# Side-chain substitutions in a minibinder against a Knr4/Smi1-like domain-containing protein

The surface that the binder covered on this Knr4/Smi1-like domain-containing protein was strongly acidic. Glutamates and aspartates projected from helices, loops and a strand, alongside several aromatic residues. The binder, 82 residues long, met this surface with two helices and the loop between them.

Target sequence: MTDMFLEKFRALVPKYLEDEWQEEDGLPADELDAALAEHQFQVPPVLREFYLAVGGCEDIMEAYHYFWDPEELEVDDEGFLMFLEDEEEQFTWGFRVGDLSVPDPIVYRRNNARGQWKSEEGTFSEFVFDMFEWAFNDEDED

Starting binder sequence: SEERERFEREVARLLRILERRLERIERILEEMREKGVSPYSSYPPRPYYPPGSPPHLLRRYKYLRRRARQTLRELIELLESQ

Folding the sequences together gives this model.
């Protein structure tokens, strides 16, 4: 069941950047796993596959919202593993720590001013593909 | 001690994060220079700019700069809590 989403995440590069996927667009597995091993939690397989596929591609990682690097991952005071934030740090996205054993967990969003987490009602893979489709699909009205 | 080892690992983690952010800042500044983008430029606020465009490069630079400063502050606080 490893590599379930890897090829689909790699495809973000040719689809949205009009460039061929290159090996340096992903993070090397040994460096990624070393960075993840420093944490007191394990990341879901889907997030690991995301980093393997595009974690070295700044044009994807920072295209719209800003994905955190593996070393930057941390759990907040309310038990959410945070992995993404908007440019102005108004919103943060994360997983419930109780869901970290799920291969592709539901994504939650925190309004940072209000401190409340709300479900995005989609898994990480669904959320990521929907986010990029929205972000890169400028509504070209002919 | 175990406590000391955890402290040293956290310091090392924050230093690696800071180093990566500085490396990205260097790359972004070089690309901005190549494309004639000033760090002092101003652009209309929009939810999205194409990757590599002048306003996107500036947006990334400002974000990375802010996050690097925050990482440095966290490191200072950790060292002062020793």
């Amino acid at each position: 069941m490893t590599d379930m989403f890897l090829e689909k995440f790699r495809a973000l590069v040719p689809k949205y950047l009009e460039d061929e996927w290159q090996e340096e667009d992903g993070l090397p597995a040994d460096e990624l796993d070393a960075a993840l091993a420093e944490h007191q939690f394990q990341v879901p397989p889907v997030l690991r596959e995301f980093y393997l596929a595009v974690g070295g591609c700044e044009d994807i990682m920072e295209a719209y919202h800003y994905f955190w690097d593996p070393e930057e991952l941390e759990v907040d005071d309310e038990g959410f593993l945070m992995f993404l934030e908007d440019e102005e740090e108004q919103f943060t996205w994360g997983f419930r720590v109780g869901d970290l054993s799920v291969p592709d967990p539901i994504v939650y969003r925190r309004n940072n001013a209000r401190g409340q987490w709300k479900s995005e009602e989609g898994t990480f893979s669904e959320f990521v593909f929907d986010m990029f489709e929205w972000a890169f699909n400028d509504e070209d009205e002919d | 001690s175990e406590e000391r080892e955890r402290f040293e690992r956290e310091v090392a983690r924050l230093l690696r994060i800071l180093e990566r952010r500085l490396e990205r800042i260097e790359r972004i500044l070089e690309e901005m220079r190549e494309k004639g983008v000033s760090p002092y430029s101003s652009y209309p606020p929009r939810p999205y700019y194409p990757p590599g465009s002048p306003p996107h490069l500036l947006r990334r630079y400002k974000y990375l700069r802010r996050r690097a400063r925050q990482t440095l502050r966290e490191l200072i606080e950790l060292l002062e809590s020793q």

All structures and effects on binding described here were computed, not measured in a laboratory. Each design introduced substitutions into the incumbent, the best binder so far, and was compared with it.

## Design 1: p.Arg60Tyr

Binder Arg60, in helix 2, formed salt bridges with target Glu58, Asp59 and Glu62 and packed against Glu62 and Tyr66. The p.Arg60Tyr variant showed far poorer predicted binding. No reliable complex emerged, probably because a neutral ring could not replace a positive charge amid clustered carboxylates.

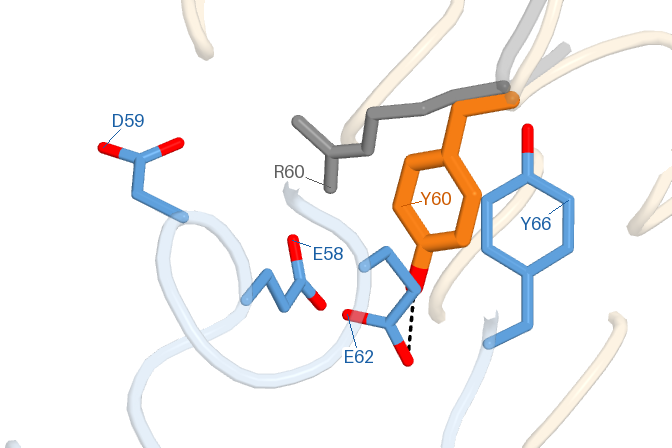
Binder p.Arg60Tyr, with the old side chain gray, the new one orange, and target Glu58, Asp59, Glu62 and Tyr66 blue. These views use one predicted model apiece and draw its polar contacts as dashes; some don't hold up in repeat predictions, and the text doesn't count them.

## Design 2: p.Arg21Gln

In helix 1, binder Arg21 made a salt bridge with target Glu72. Against the incumbent, p.Arg21Gln lost on predicted binding. The binder's placement became uncertain, suggesting that glutamine was an inadequate partner for that glutamate.

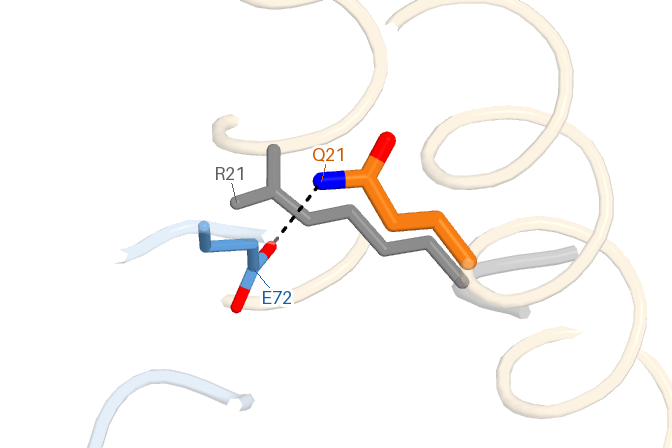
Binder p.Arg21Gln near target Glu72.

## Design 3: p.Arg9Phe

Binder Arg9, early in helix 1, only grazed target Glu38. The substitution p.Arg9Phe left modelled binding essentially as it was. The ring packed against Glu38, but this peripheral contact apparently added little, and the incumbent stood.

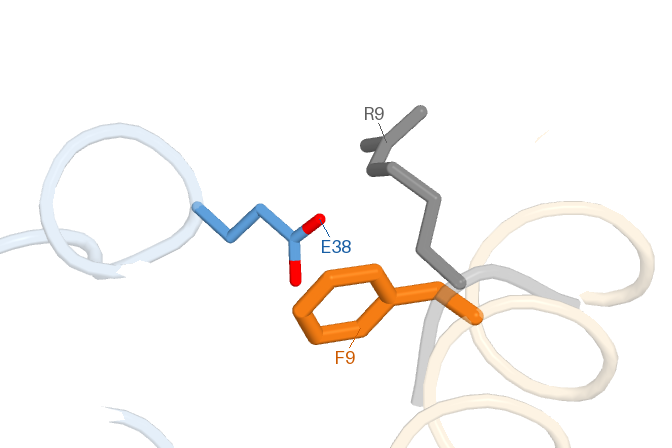
Binder p.Arg9Phe beside target Glu38.

## Design 4: p.Arg66His

From helix 2, binder Arg66 hydrogen-bonded to the backbone of target Glu87 and formed a salt bridge with Glu89. The p.Arg66His variant showed about the same predicted binding and was not retained. Histidine hydrogen-bonded to Glu89, while binder Tyr48 gained packing against target Trp134; these contacts may have offset the losses.

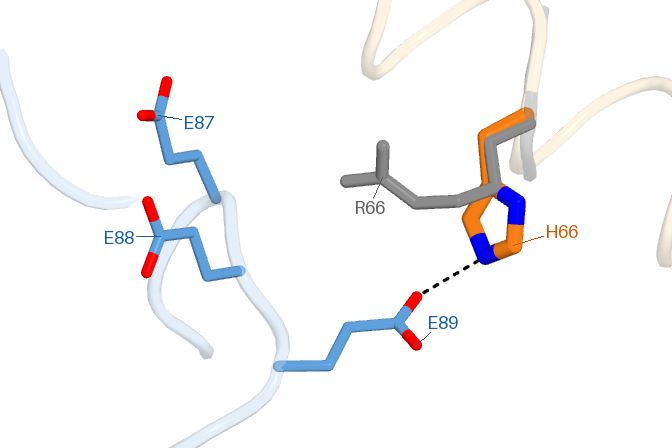
Binder p.Arg66His with target Glu87, Glu88 and Glu89.

## Design 5: p.Arg24Gln

Binder Arg24, in helix 1, packed against target Glu58 and made salt bridges with Glu58, Glu62 and Asp69. Against the incumbent, p.Arg24Gln lost heavily on predicted binding. The model found no convincing arrangement. Glutamine, shorter and uncharged, presumably could not span and neutralize this acidic cluster.

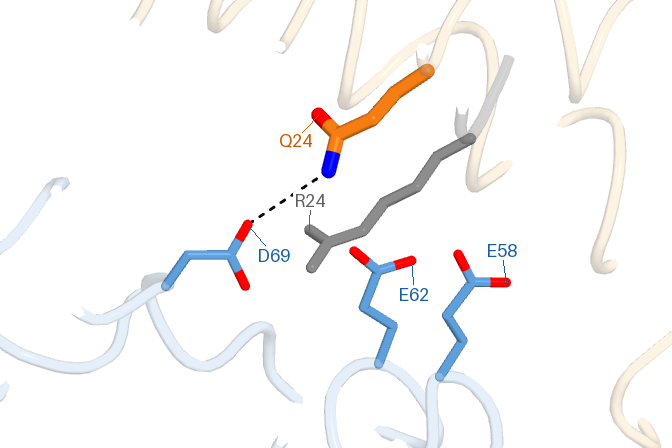
Binder p.Arg24Gln among target Glu58, Glu62 and Asp69.

## Design 6: p.Gln70Glu

Binder Gln70, in helix 2, hydrogen-bonded to target Glu89. In the model, p.Gln70Glu left binding roughly unchanged, and the incumbent remained. The new carboxylate lay near that of Glu89, an unfavorable pairing perhaps softened by neighboring binder arginines.

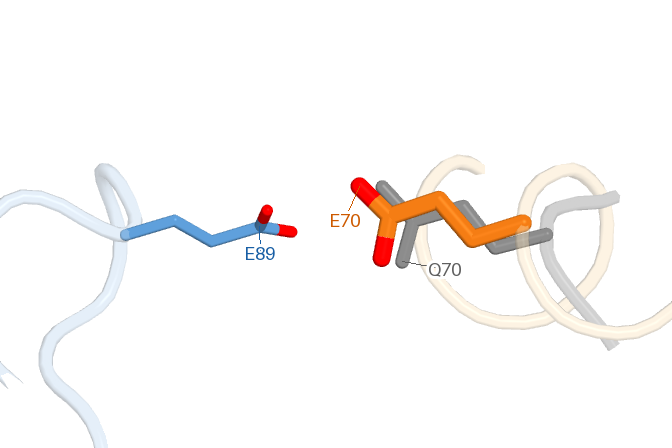
Binder p.Gln70Glu next to target Glu89.

## Design 7: p.Ile17Tyr and p.Arg67Asn

Binder Ile17, in helix 1, packed against target Glu71 and Glu72, while binder Arg67, in helix 2, formed a salt bridge with target Glu85. The double variant showed far poorer predicted binding. It could not be positioned reliably. Crowding by tyrosine, loss of the salt bridge, or both could have been responsible.

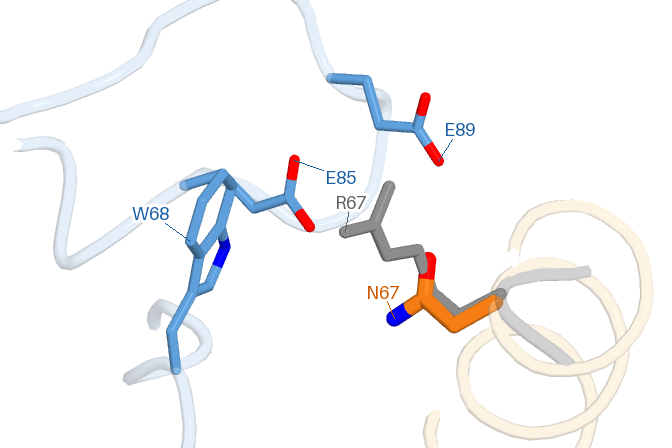
Binder p.Arg67Asn, with the variant superimposed on the earlier design's pose, near target Trp68, Glu85 and Glu89.

## Design 8: p.Glu31Gln and p.Arg59Glu

Binder Glu31, in helix 1, had no persistent target contact. Binder Arg59, in helix 2, packed against target Glu87 and formed a salt bridge with it. The pair won by a wide margin on predicted binding, and this design became the incumbent.

Gln31 brushed target Asp59. Binder Glu59 hydrogen-bonded to target Tyr66 and still packed against Glu87, despite their like charges, while binder Arg66 gained a salt bridge to Glu87. Removing a negative charge near target Asp59 may have helped, as may the rearranged pairing around Glu87. Neither substitution was tested alone, so the credit could not be divided.

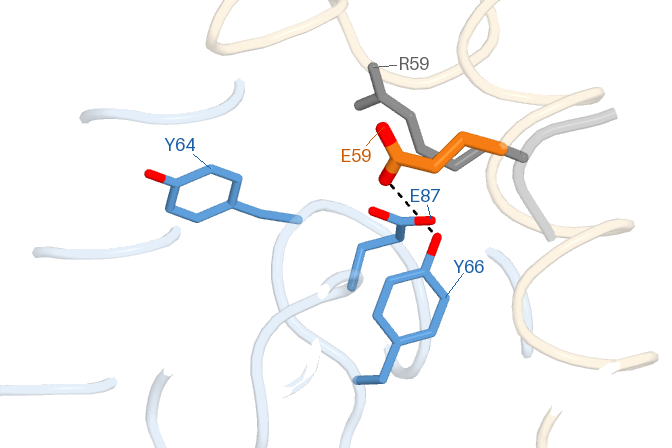
Binder p.Arg59Glu with target Tyr64, Tyr66 and Glu87.

## Design 9: p.Arg16Ala

In the incumbent, binder Arg16 of helix 1 made a salt bridge with target Glu38. Introducing p.Arg16Ala left expected binding about where it was, and the substitution was not kept. Alanine made no lasting contact. Exposed salt bridges often contribute little because water competes for both partners, which may have applied here.

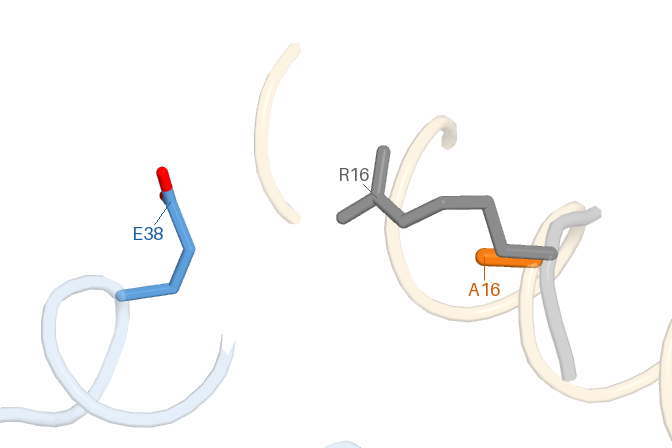
Binder p.Arg16Ala opposite target Glu38.

## Design 10: p.Tyr63Leu and p.Leu64Phe

In helix 2, binder Tyr63 packed against target Tyr66, Glu85 and Glu87 and hydrogen-bonded to Glu85. Binder Leu64 scarcely reached target Glu62. This variant showed much poorer predicted binding. No dependable pose was obtained. Leucine lacked the tyrosine's ring and hydroxyl, a plausible cause, although the added bulk of Phe64 could also have interfered.

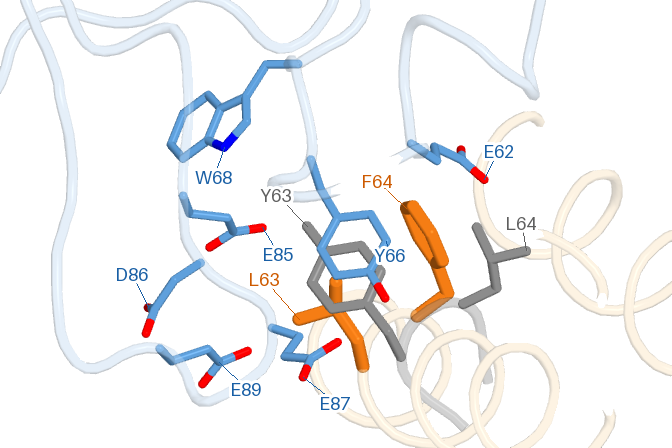
Binder p.Tyr63Leu and p.Leu64Phe facing target Glu62, Tyr66, Trp68, Glu85 and Glu87.

## Design 11: p.Arg21Leu and p.Arg27Gln

Binder Arg21 and Arg27, both in helix 1, formed salt bridges with target Glu72 and Glu58, respectively. Against the incumbent, the pair lost badly on predicted binding. Neither replacement held a stable target contact. The lost charge pairing probably loosened this helix, though each substitution's share remained unknown.

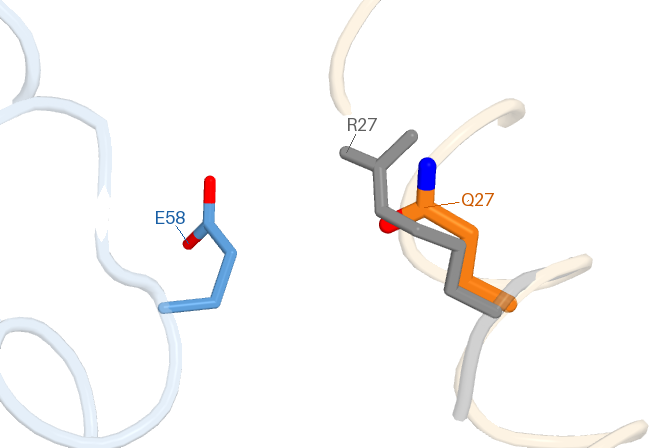
Binder p.Arg27Gln near target Glu58.

## Design 12: p.Arg67Lys

Binder Arg67 paired with Glu85 on the target's strand. The substitution p.Arg67Lys boosted modelled binding and was carried into a new incumbent. Lysine kept that salt bridge and added another to target Glu89. Its compact charged tip may have fitted between the carboxylates better than arginine's broad guanidinium group.

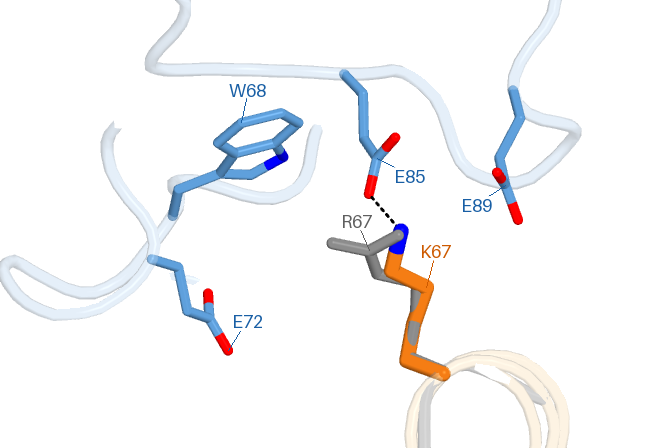
Binder p.Arg67Lys with target Trp68, Glu72, Glu85 and Glu89.

## Design 13: p.Tyr63Asn

Binder Tyr63 still lay against target Tyr66, Glu85 and Glu87, hydrogen-bonding to Glu85. The p.Tyr63Asn variant showed far poorer predicted binding. The complex was no longer modelled with confidence. Together with the earlier leucine variant, this suggested that neither a small polar group nor aliphatic packing could replace tyrosine's combination of reach, ring and hydroxyl.

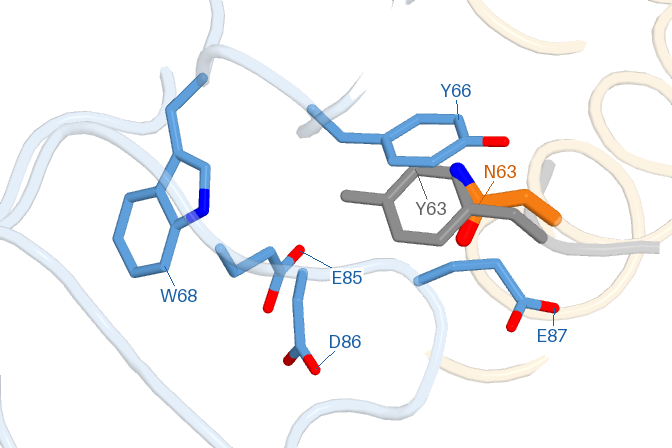
Binder p.Tyr63Asn with target Tyr66, Trp68, Glu85, Asp86 and Glu87.

## Design 14: p.Tyr48Ile and p.Leu64His

Binder Tyr48, in the loop, packed against target Tyr64 and Trp134, while binder Leu64 made only glancing contact with target Glu62. Against the incumbent, the pair roughly tied on predicted binding and was not adopted.

Ile48 packed against target Tyr64, Ala135, Phe136 and Glu139, and His64 packed against and hydrogen-bonded to Glu62. Binder Pro51 gained contact with target Leu17 and Asp59, binder Arg60 switched from Asp59 to Glu58, and binder His56 lost its hold on target Ala63. Gains and losses apparently balanced.

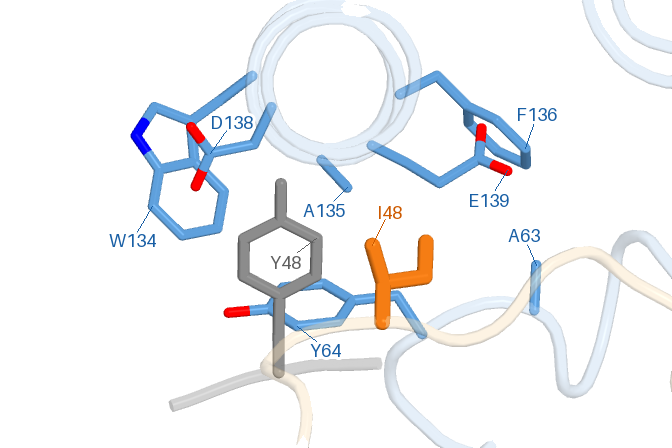
Binder p.Tyr48Ile near target Tyr64, Trp134, Ala135, Phe136 and Glu139.

## Design 15: p.Pro51Val and p.Ser81Ala

Binder Pro51, in the loop, packed against target Ala135 and Phe136; binder Ser81, at the end of helix 2, made no sustained contact. Together, the substitutions reduced modelled binding. Val51 packed instead against target Leu17, Asp59 and Ala63, binder Tyr48 lost target Trp134, and Ala81 remained uninvolved. Proline's rigid ring may have shaped the loop, although this design could not exclude an effect of Ala81.

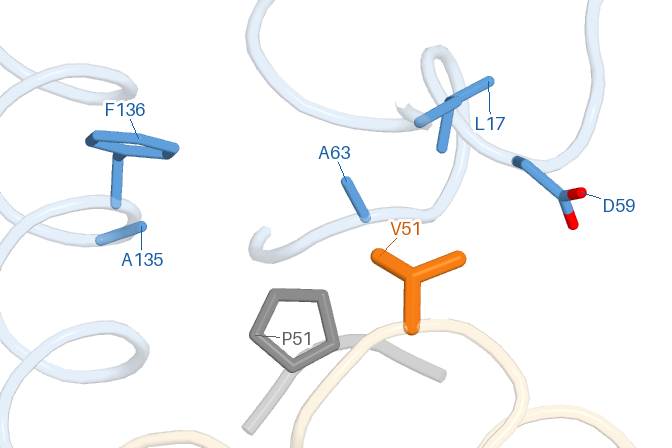
Binder p.Pro51Val with target Leu17, Asp59, Ala63, Ala135 and Phe136.

## Design 16: p.Gln70Pro

Binder Gln70 retained its hydrogen bond to target Glu89 in the incumbent. The p.Gln70Pro variant showed much poorer predicted binding. Its position on the target was unresolved. Since glutamate had been tolerated here, the likelier cause was distortion of helix 2: proline lacks the backbone amide hydrogen that a helix uses.

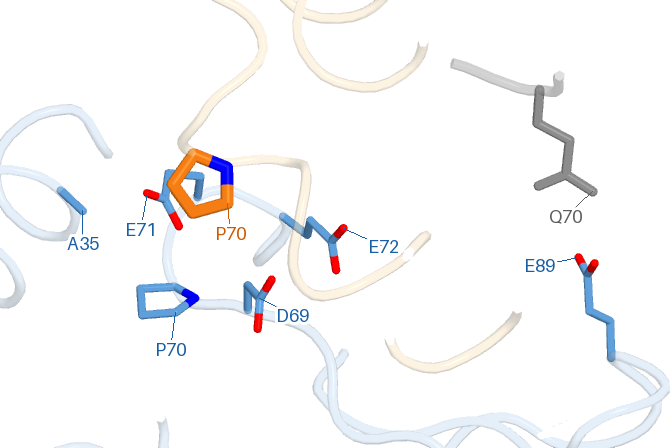
Binder p.Gln70Pro, with the variant superimposed on the earlier design's pose, near target Asp69, Pro70, Glu71, Glu72 and Glu89.

## Design 17: p.Arg21His

Binder Arg21 formed its salt bridge with target Glu72. Against the incumbent, p.Arg21His approximately tied on predicted binding and was set aside. Histidine hydrogen-bonded to Glu72; binder Arg20 gained a salt bridge to target Asp69, while binder Lys67 lost its bridge to Glu89. A hydrogen bond therefore seemed able to suffice. The contacts did not explain why glutamine, also a donor, had fared worse in an earlier background.

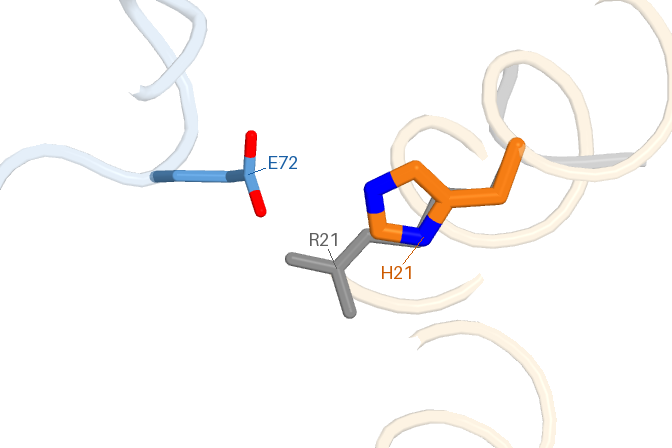
Binder p.Arg21His beside target Glu72.

## Design 18: p.Leu15Glu

Binder Leu15, in helix 1, had no regular contact with the target. The substitution p.Leu15Glu left computed binding much as it was, so the incumbent stayed. Glu15 likewise lay clear of the target, which probably made its charge tolerable. Binder Arg20 again gained a salt bridge to target Asp69, without evident benefit.

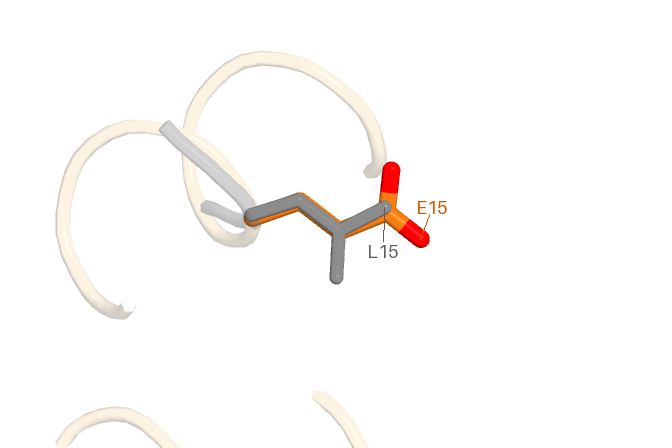
Binder p.Leu15Glu, with no target residue close enough to be drawn.

## Design 19: p.Arg21His and p.Pro51Val

Binder Arg21 paired with target Glu72, and binder Pro51 rested on target Ala135 and Phe136. The combined variant showed poorer predicted binding. His21 hydrogen-bonded to Glu72, and Val51 packed against target Asp59, Ala63 and Phe136. Binder Lys67 lost its bridge to Glu89, and binder Glu59 no longer brought its charge close to target Glu87. Because p.Arg21His alone had been neutral, valine, shared with Design 15, was the probable liability.

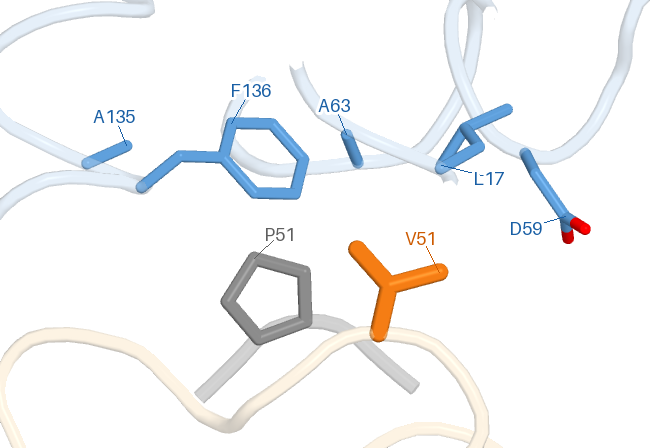
Binder p.Pro51Val near target Leu17, Asp59, Ala63, Ala135 and Phe136.

## The final design

Design 12 was the best overall. It carried p.Glu31Gln, p.Arg59Glu and p.Arg67Lys, had a confidently modelled interface, and was predicted to bind far better than the starting binder.

Final binder sequence: SEERERFEREVARLLRILERRLERIERILEQMREKGVSPYSSYPPRPYYPPGSPPHLLERYKYLRRKARQTLRELIELLESQ

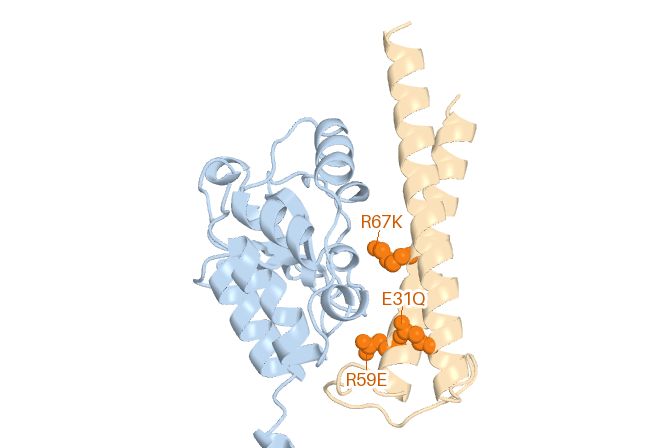
The final complex, with the target pale blue, the binder pale orange, and side chains differing from the start as orange spheres.

## What the target wants from a binder

The predictions favored long, positive side chains facing clustered carboxylates: binder Arg24 against target Glu58, Glu62 and Asp69, Arg60 against Asp59 and Glu62, and Lys67 between Glu85 and Glu89. They also favored tyrosine at binder position 63, against target Tyr66 and Glu85, arginine or histidine at 21, and probably proline at 51. Positive charge was not preferred everywhere, since binder Gln31 and Glu59 together brought the largest predicted gain.

Binder positions 9, 15, 16 and 66 tolerated the replacements tried, as did 48 and 64 jointly. Binder Ile17 and Arg27 were changed only alongside other residues, and Arg13, Arg20 and His56 never, so their individual importance remained open. The predictions argued against neutralizing Arg24 or Arg60, shrinking Tyr63, placing glutamine at 21 or valine at 51, and introducing proline into helix 2 at position 70.